Shaping a nanobody for a winged helix-turn-helix regulator

An aspartate on a helix, with small serine and alanine side chains one turn along, marks the binding site on this target, a bacterial winged helix-turn-helix transcriptional regulator. The structures and binding effects described here are plausible, but all are computed rather than measured.

Target sequence: MKTRENNTPALTREALESAAHCLRTLAHPIRLQIVALLLSDELTVGDLASACQVTPAAASTHLGLMKDRGILRAERRGREVYYLVDETAVSGIIDCLRNRFGQK

Starting nanobody: QVQLQESGGGLVQAGGSLRLSCAASGSISRILTMGWYRQAPGKQRELVAHSLIGGTERYADSVKGRFTISRDNAKNTVYLQMNSLKPEDTAVYYCNARPLIGLGEFDEYWGQGTQVTVSS

Structure prediction before any mutation:
């Protein structure tokens, strides 16, 4: 019988499967850039496409994928659709990447 | 570094028009947001208009319909056409730019300001 030390939350099998799904969904340079931008500002599909240097169609495909997989949610504001980060782990993941791979 | 050079301010009678320009120069690749803020004496600096890299434009409610922002990404220049000017538009107008410096990181730069004075 094992006991936890230091009250560290346990990673159940279900939690590991959820984490792996989230990481697989984020495993693309453009999707990582999109979520980093969305953590900092409210941007339209067109603004994200221009910032990431991809077509609006490609940006929309990445956004739709991340929405379908629970990373983002969509919010209609007038005639525009805005995507918001809905997965709470994303900010921590982006911070980790900045710390490991960021240039000073 | 980025330097912002503003031009186009001055004195104008109410109902008149002015056109402000702001050119960004220096070693930057892309600017997410360029725009204008203003500050009247004794007041806080407030947003007037932003133009985002993808074409989105945002305006303060007090200037909608009277002011038009436009942006030339190739020249890193933003313009503010100010029509139907009112005495309450009197302020120092500051250019603001937010260039991308990383994945989703930004710097922020301000111009020196240009005075716009609207007399009645």
């Amino acid at each position: 019988m094992k006991t936890r030390e230091n009250n560290t939350p346990a990673l159940t099998r279900e939690a590991l499967e959820s984490a792996a799904h989230c990481l697989r969904t984020l495993a693309h340079p453009i999707r990582l850039q999109i979520v980093a931008l969305l953590l900092s500002d409210e941007l339209t599909v067109g603004d994200l496409a221009s910032a990431c240097q991809v077509t609006p169609a490609a940006a929309s495909t990445h956004l739709g994928l991340m929405k379908d997989r629970g990373i983002l949610r969509a919010e209609r504001r007038g005639r525009e659709v805005y995507y918001l980060v809905d997965e709470t782990a994303v900010s921590g993941i982006i911070d980790c990447l900045r710390n490991r791979f960021g240039q000073k | 570094q980025v330097q912002l050079q503003e031009s186009g301010g001055g004195l104008v009678q109410a109902g008149g028009s002015l056109r402000l320009s702001c050119a960004a120069s220096g070693s930057i690749s892309r600017i997410l947001t360029m725009g204008w803020y203003r500050q009247a004496p004794g007041k806080q600096r407030e947003l007037v208009a932003h133009s985002l890299i993808g074409g989105t434009e945002r305006y303060a409610d007090s200037v909608k319909g009277r002011f038009t922002i436009s942006r030339d990404n190739a020249k890193n220049t933003v313009y503010l056409q100010m029509n139907s000017l009112k005495p309450e538009d009197t302020a120092v107008y500051y250019c603001n730019a937010r260039p991308l410096i990383g994945l989703g990181e930004f710097d922020e730069y301000w111009g020196q300001g240009t005075q716009v004075t609207v007399s009645s």

Numbering is sequential along each chain, not an antibody scheme. The binder's CDR2 loop meets that aspartate, target D47, while CDR1 lies near target L43 and Q53 and CDR3 reaches toward target Q33 and R98. Every swap is in the binder, and each variant is compared with the parent sequence, the best design so far.

1. T56V/R58E changes two CDR2 residues: T56 hydrogen-bonds to target T44 and D47, and R58 to the backbone of target E42. Would you keep this variant or drop it? Result: Drop it; predicted binding suffers badly. The model finds no reliable placement for the binder. Valine lacks threonine's hydroxyl, and glutamate brings negative charge to an acidic patch, so either swap could be responsible.

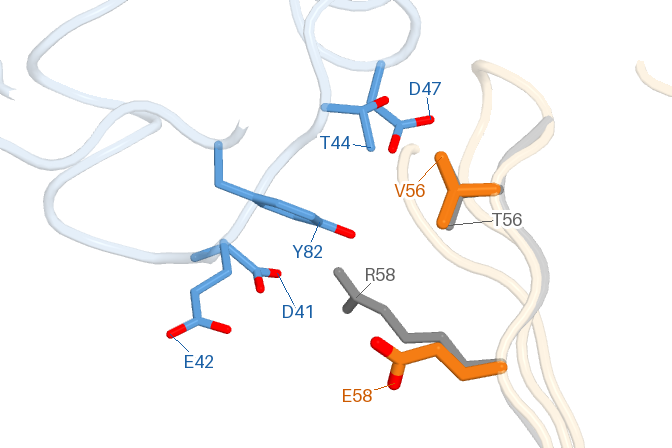
T56V/R58E laid onto the parent's pose near target D41, E42, T44, D47 and Y82, with old side chains gray, new ones orange and target residues blue. These views use one predicted model apiece and draw its polar contacts as dashes; only those that persist from model to model count as bonds in the text.

2. E57T replaces a CDR2 glutamate that has no lasting contact with the target. Is this variant a weaker or stronger partner? Result: Apparently neither, by prediction, so the parent stays. Threonine makes no lasting contact either, which probably explains the tolerance. Binder G104 loses its backbone hydrogen bond to target S40, at no evident cost.

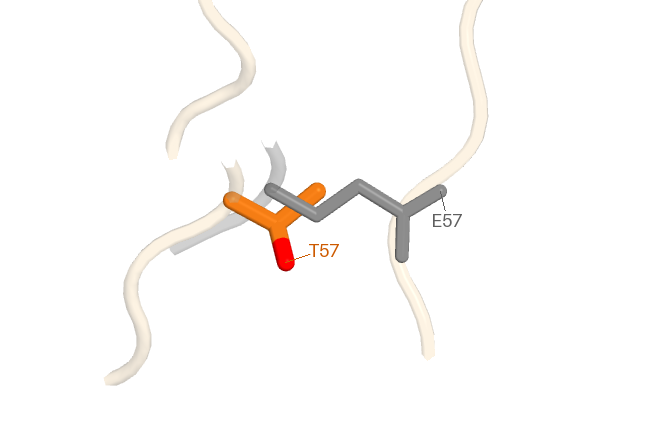
E57T, with no target residue close enough to draw.

3. G55D alters a CDR2 glycine that only grazes target D47. Does the binder now bind more or less avidly? Result: Less avidly, the prediction suggests. Aspartate also just grazes D47, and the bond from binder G104 to target S40 is lost. Like charges may repel, or the loop may need glycine's flexibility.

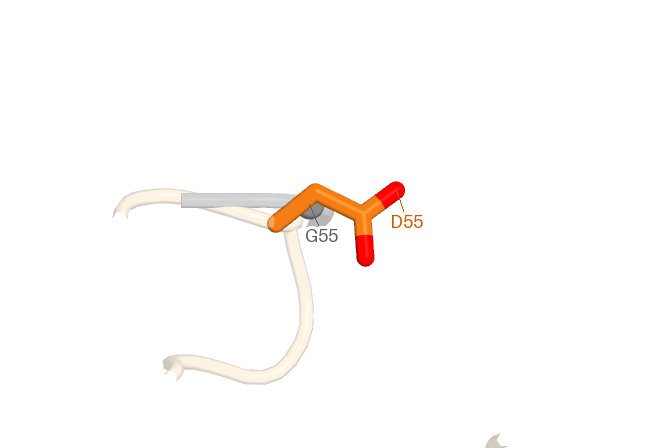
G55D, with no target residue close enough to draw.

4. G54S adds a small side chain to a CDR2 residue whose backbone hydrogen-bonds to target D47. What's the binding outcome? Result: A large predicted reduction. No convincing bound arrangement emerges. Glycine can approach closely and adopt backbone angles that strain other residues, so even serine may disrupt this fit.

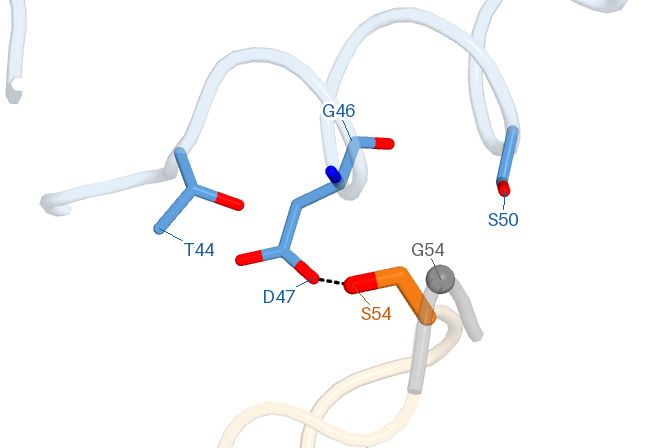
G54S beside target T44, G46, D47 and S50.

5. R30L replaces a CDR1 arginine that hydrogen-bonds to the backbone of target A51 and rests against target Q53. Would you keep it or drop it? Result: Keep it; predicted binding improves, and this becomes the parent sequence. Leucine gives up the hydrogen bond but still lies against Q53. In CDR3, binder G102 gains a backbone bond to target Q33, and L103 gains contact with target I94 and a backbone bond to target R98. Binder L100 loses its packing against target A51, and E105 its salt bridge to target R98. A compact nonpolar residue may let the whole binder settle better.

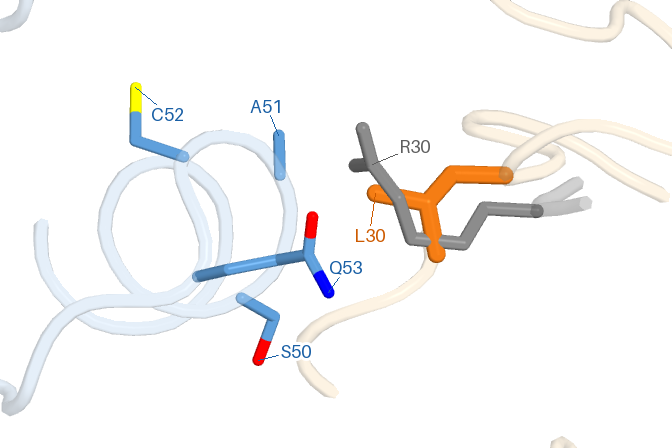
R30L beside target S50, A51, C52 and Q53.

6. L103I reshapes a CDR3 leucine that nestles among target L32, Q33, A36, I94, L97 and R98, with a backbone hydrogen bond to the last. Is this a weaker or stronger partner? Result: Weaker, it appears from the model. Isoleucine packs only against Q33 and A36. Binder G102 and G104 lose their backbone bonds to Q33, although E105 regains its salt bridge. Branching next to the backbone probably keeps isoleucine from reaching into this largely hydrophobic pocket.

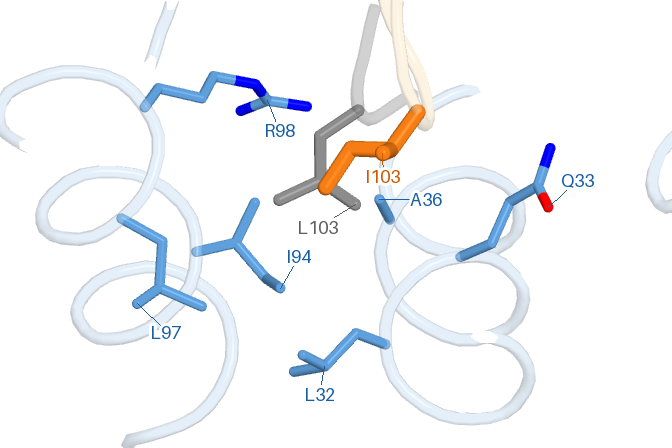
L103I among target L32, Q33, A36, I94, L97 and R98.

7. P99V replaces a CDR3 proline with no persistent target contact. Does the binder bind more or less avidly? Result: More avidly, the model suggests, and the variant becomes the parent sequence. Valine makes no persistent contact either. Binder E105 recovers its salt bridge to target R98, while G104 loses a backbone bond to that arginine. The benefit seems indirect, perhaps because removing proline's ring lets the loop relax.

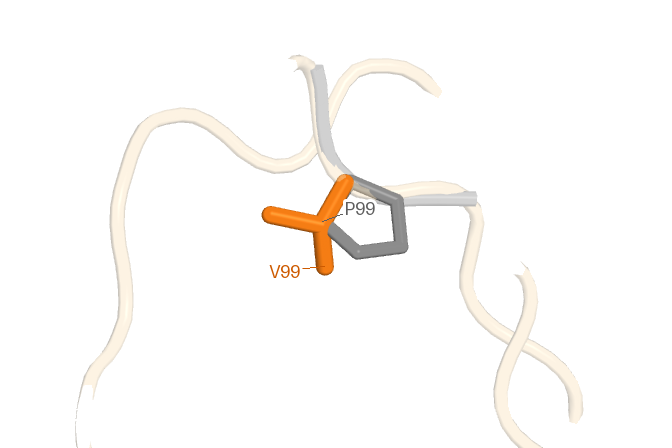
P99V, with no target residue close enough to draw.

8. I53L/G102A changes CDR2's I53, which sits against target S50 and A51, and CDR3's G102, whose backbone bonds to target Q33. What's the binding outcome? Result: A steep reduction in predicted binding. Leucine packs against S50 alone, and alanine merely brushes Q33. Binder L103 trades packing against Q33 for a backbone bond, L30 leaves target Q53, and G104 loses its bond to target S40. Altered shape at either position could be the cause.

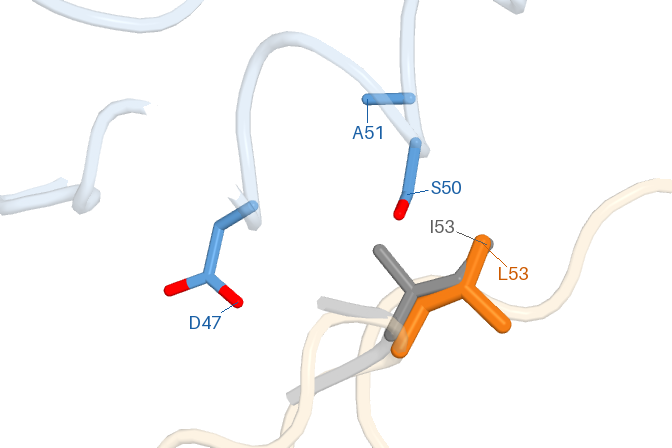
I53L beside target D47, S50 and A51.

9. L103F puts an aromatic ring where binder L103 fills the pocket between target L32, A36, I94 and L97. Would you keep it or drop it? Result: Drop it; computed binding suffers. Phenylalanine only skims target L32, Q33, A36, L37 and L97, and binder G102 and G104 lose their bonds to Q33. Since isoleucine also fares worse, the pocket seems to select for leucine's shape beyond simple hydrophobicity.

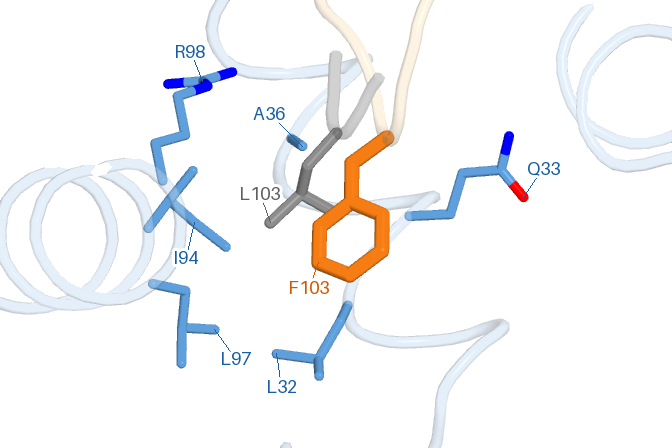
L103F among target L32, Q33, A36, I94, L97 and R98.

10. G104I replaces a CDR3 glycine whose backbone hydrogen-bonds to target Q33 and S40. Is this a weaker or stronger partner? Result: Much weaker, by prediction. Isoleucine packs against target Q33 and A36 in place of those bonds. Binder G102 loses its bond to Q33, L103 leaves target L32, and R58 loses a salt bridge to target D41. New contacts from binder I53, R58 and L103 do not compensate. The added bulk probably displaces the loop.

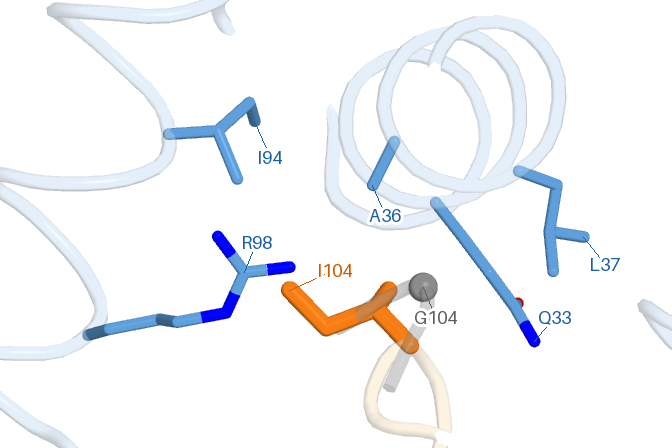
G104I beside target Q33, A36, L37, I94 and R98.

11. R98K changes the binder's own R98, at the base of CDR3. It forms a salt bridge with target D41 in the starting design but only grazes it in the parent. Does the binder bind more or less avidly? Result: Apparently neither; modelled binding looks unchanged, and the parent stays. Lysine has no stable target contact, but it preserves a long, positive side chain, which may be enough.

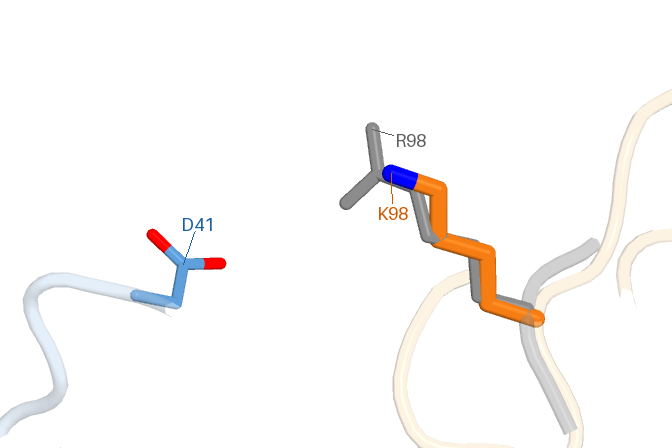
R98K near target D41.

12. G54N puts asparagine in place of the CDR2 glycine that bonds through its backbone to target D47. What's the binding outcome? Result: A severe predicted reduction. As with serine, the model cannot place the binder confidently. Asparagine often substitutes for glycine in turns, so this suggests there may simply be no room for a side chain.

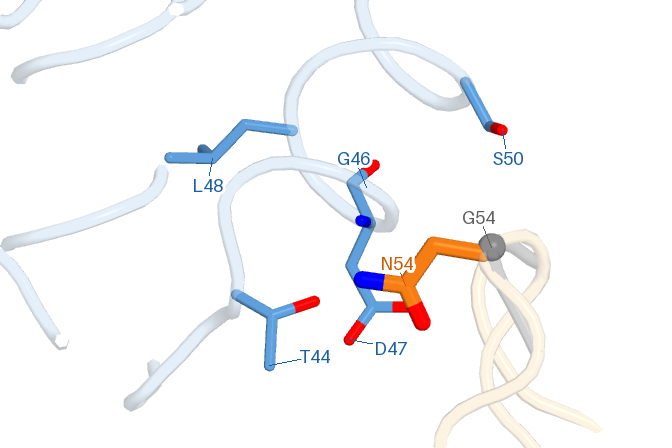
G54N laid onto the parent's pose near target T44, G46, D47, L48 and S50.

13. R98G removes the side chain of binder R98, which lightly touches target D41. Would you keep it or drop it? Result: Drop it; predicted binding suffers greatly. Glycine has no lasting target contact, but neither does lysine, so contacts do not explain the drop. Losing the charge or loosening the base of CDR3 might.

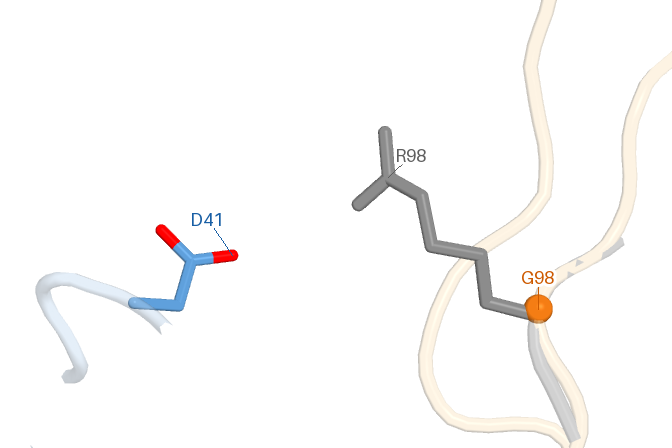
R98G near target D41.

14. R98T offers a short, neutral residue in place of the same binder arginine at the fringe of target D41. Is this a weaker or stronger partner? Result: Weaker in the model, though less drastically than glycine. Threonine also makes no lasting contact. The series suggests that a side chain helps support the loop, and that a long, positive one serves best.

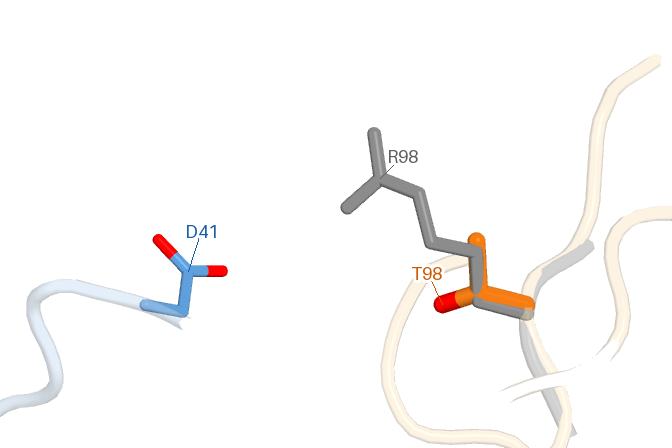
R98T near target D41.

15. L30F enlarges the CDR1 leucine that rests against target Q53. Does the binder bind more or less avidly? Result: Less avidly, it seems from the prediction. Phenylalanine touches both Q53 and target A51, but binder I53 loses its own packing against A51. The ring may gain its contact by crowding out a useful neighbor.

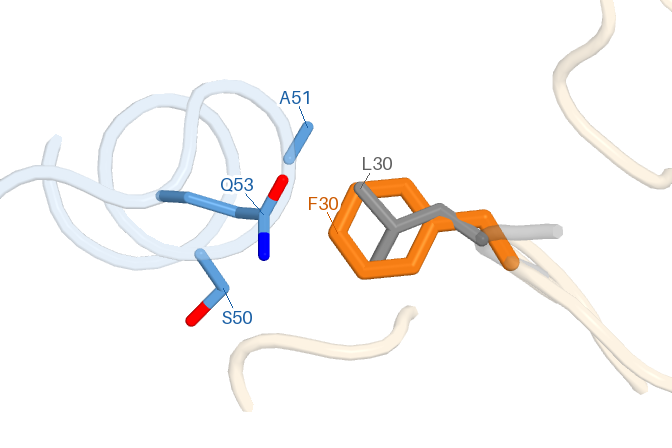
L30F beside target S50, A51 and Q53.

16. L100R replaces a CDR3 leucine in light contact with target Q33, L37 and A51. What's the binding outcome? Result: A large reduction in computed binding. Arginine hydrogen-bonds to the backbone of A51, but binder L30 leaves target Q53, R58 loses its salt bridge to target D41, and G102 loses its bond to target Q33. A long, charged group on this mostly nonpolar surface probably unsettles all three loops.

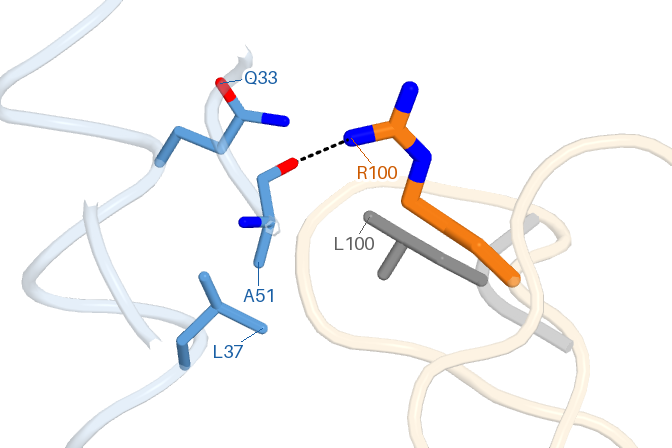
L100R beside target Q33, L37 and A51.

17. L30I/L32F changes two CDR1 leucines: binder L30 lies against target Q53, and binder L32 just brushes target L43 and A51. Would you keep this variant or drop it? Result: Keep it; predicted binding improves. Isoleucine holds the Q53 contact, and phenylalanine packs against L43 and A51, while binder G104 loses its bond to target S40. The ring plausibly fills spare space, but neither swap is tested alone, so the credit belongs to the pair.

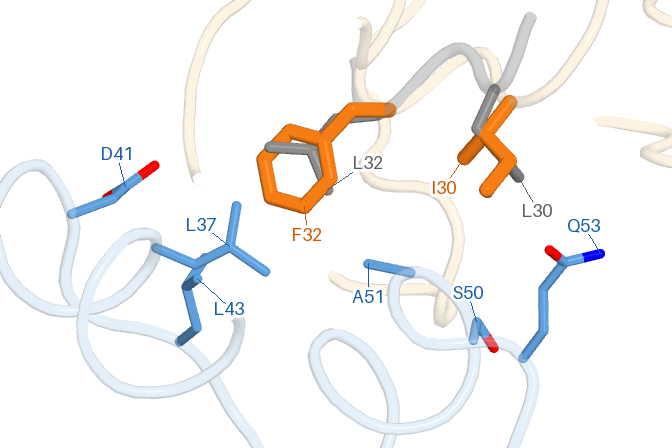
L30I/L32F beside target L37, D41, L43, S50, A51 and Q53.

The best design overall carries R30I/L32F/P99V relative to the start. It is predicted to bind far better, with a confidently modelled interface.

Final nanobody: QVQLQESGGGLVQAGGSLRLSCAASGSISIIFTMGWYRQAPGKQRELVAHSLIGGTERYADSVKGRFTISRDNAKNTVYLQMNSLKPEDTAVYYCNARVLIGLGEFDEYWGQGTQVTVSS

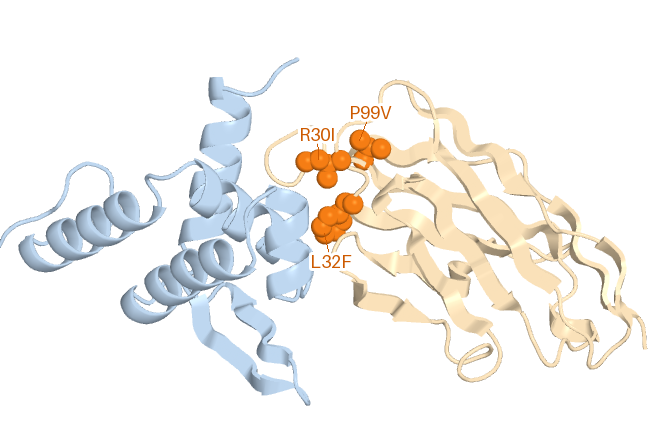
The final complex, with the target pale blue, the binder pale orange and side chains that differ from the start as orange spheres.

At the target's acidic patch, the predictions favor binder G54 and G55 bonding to D47 through their backbones, T56 adding its hydroxyl, and R58 pairing with target D41. They argue against side chains at binder position 54 and added negative charge at 55.

Across target L43, S50, A51 and Q53, they favor well-fitted nonpolar residues: leucine or isoleucine at binder position 30, isoleucine at 53, and phenylalanine at 32 as tested with I30. In CDR3, they favor L103 in the pocket formed by target L32, A36, I94 and L97, with G102 and G104 bonding to target Q33. Around that tip, binder L100 and F106 rest against target Q33 and L37 respectively, and E105 pairs with target R98. Valine at binder position 99 and arginine or lysine at 98 seem to help indirectly.

The modelled results discourage rings at binder positions 30 and 103, isoleucine at 103 or 104, arginine at 100, and short residues at 98. A new contact is a poor bargain when it costs the neighboring residues their fit.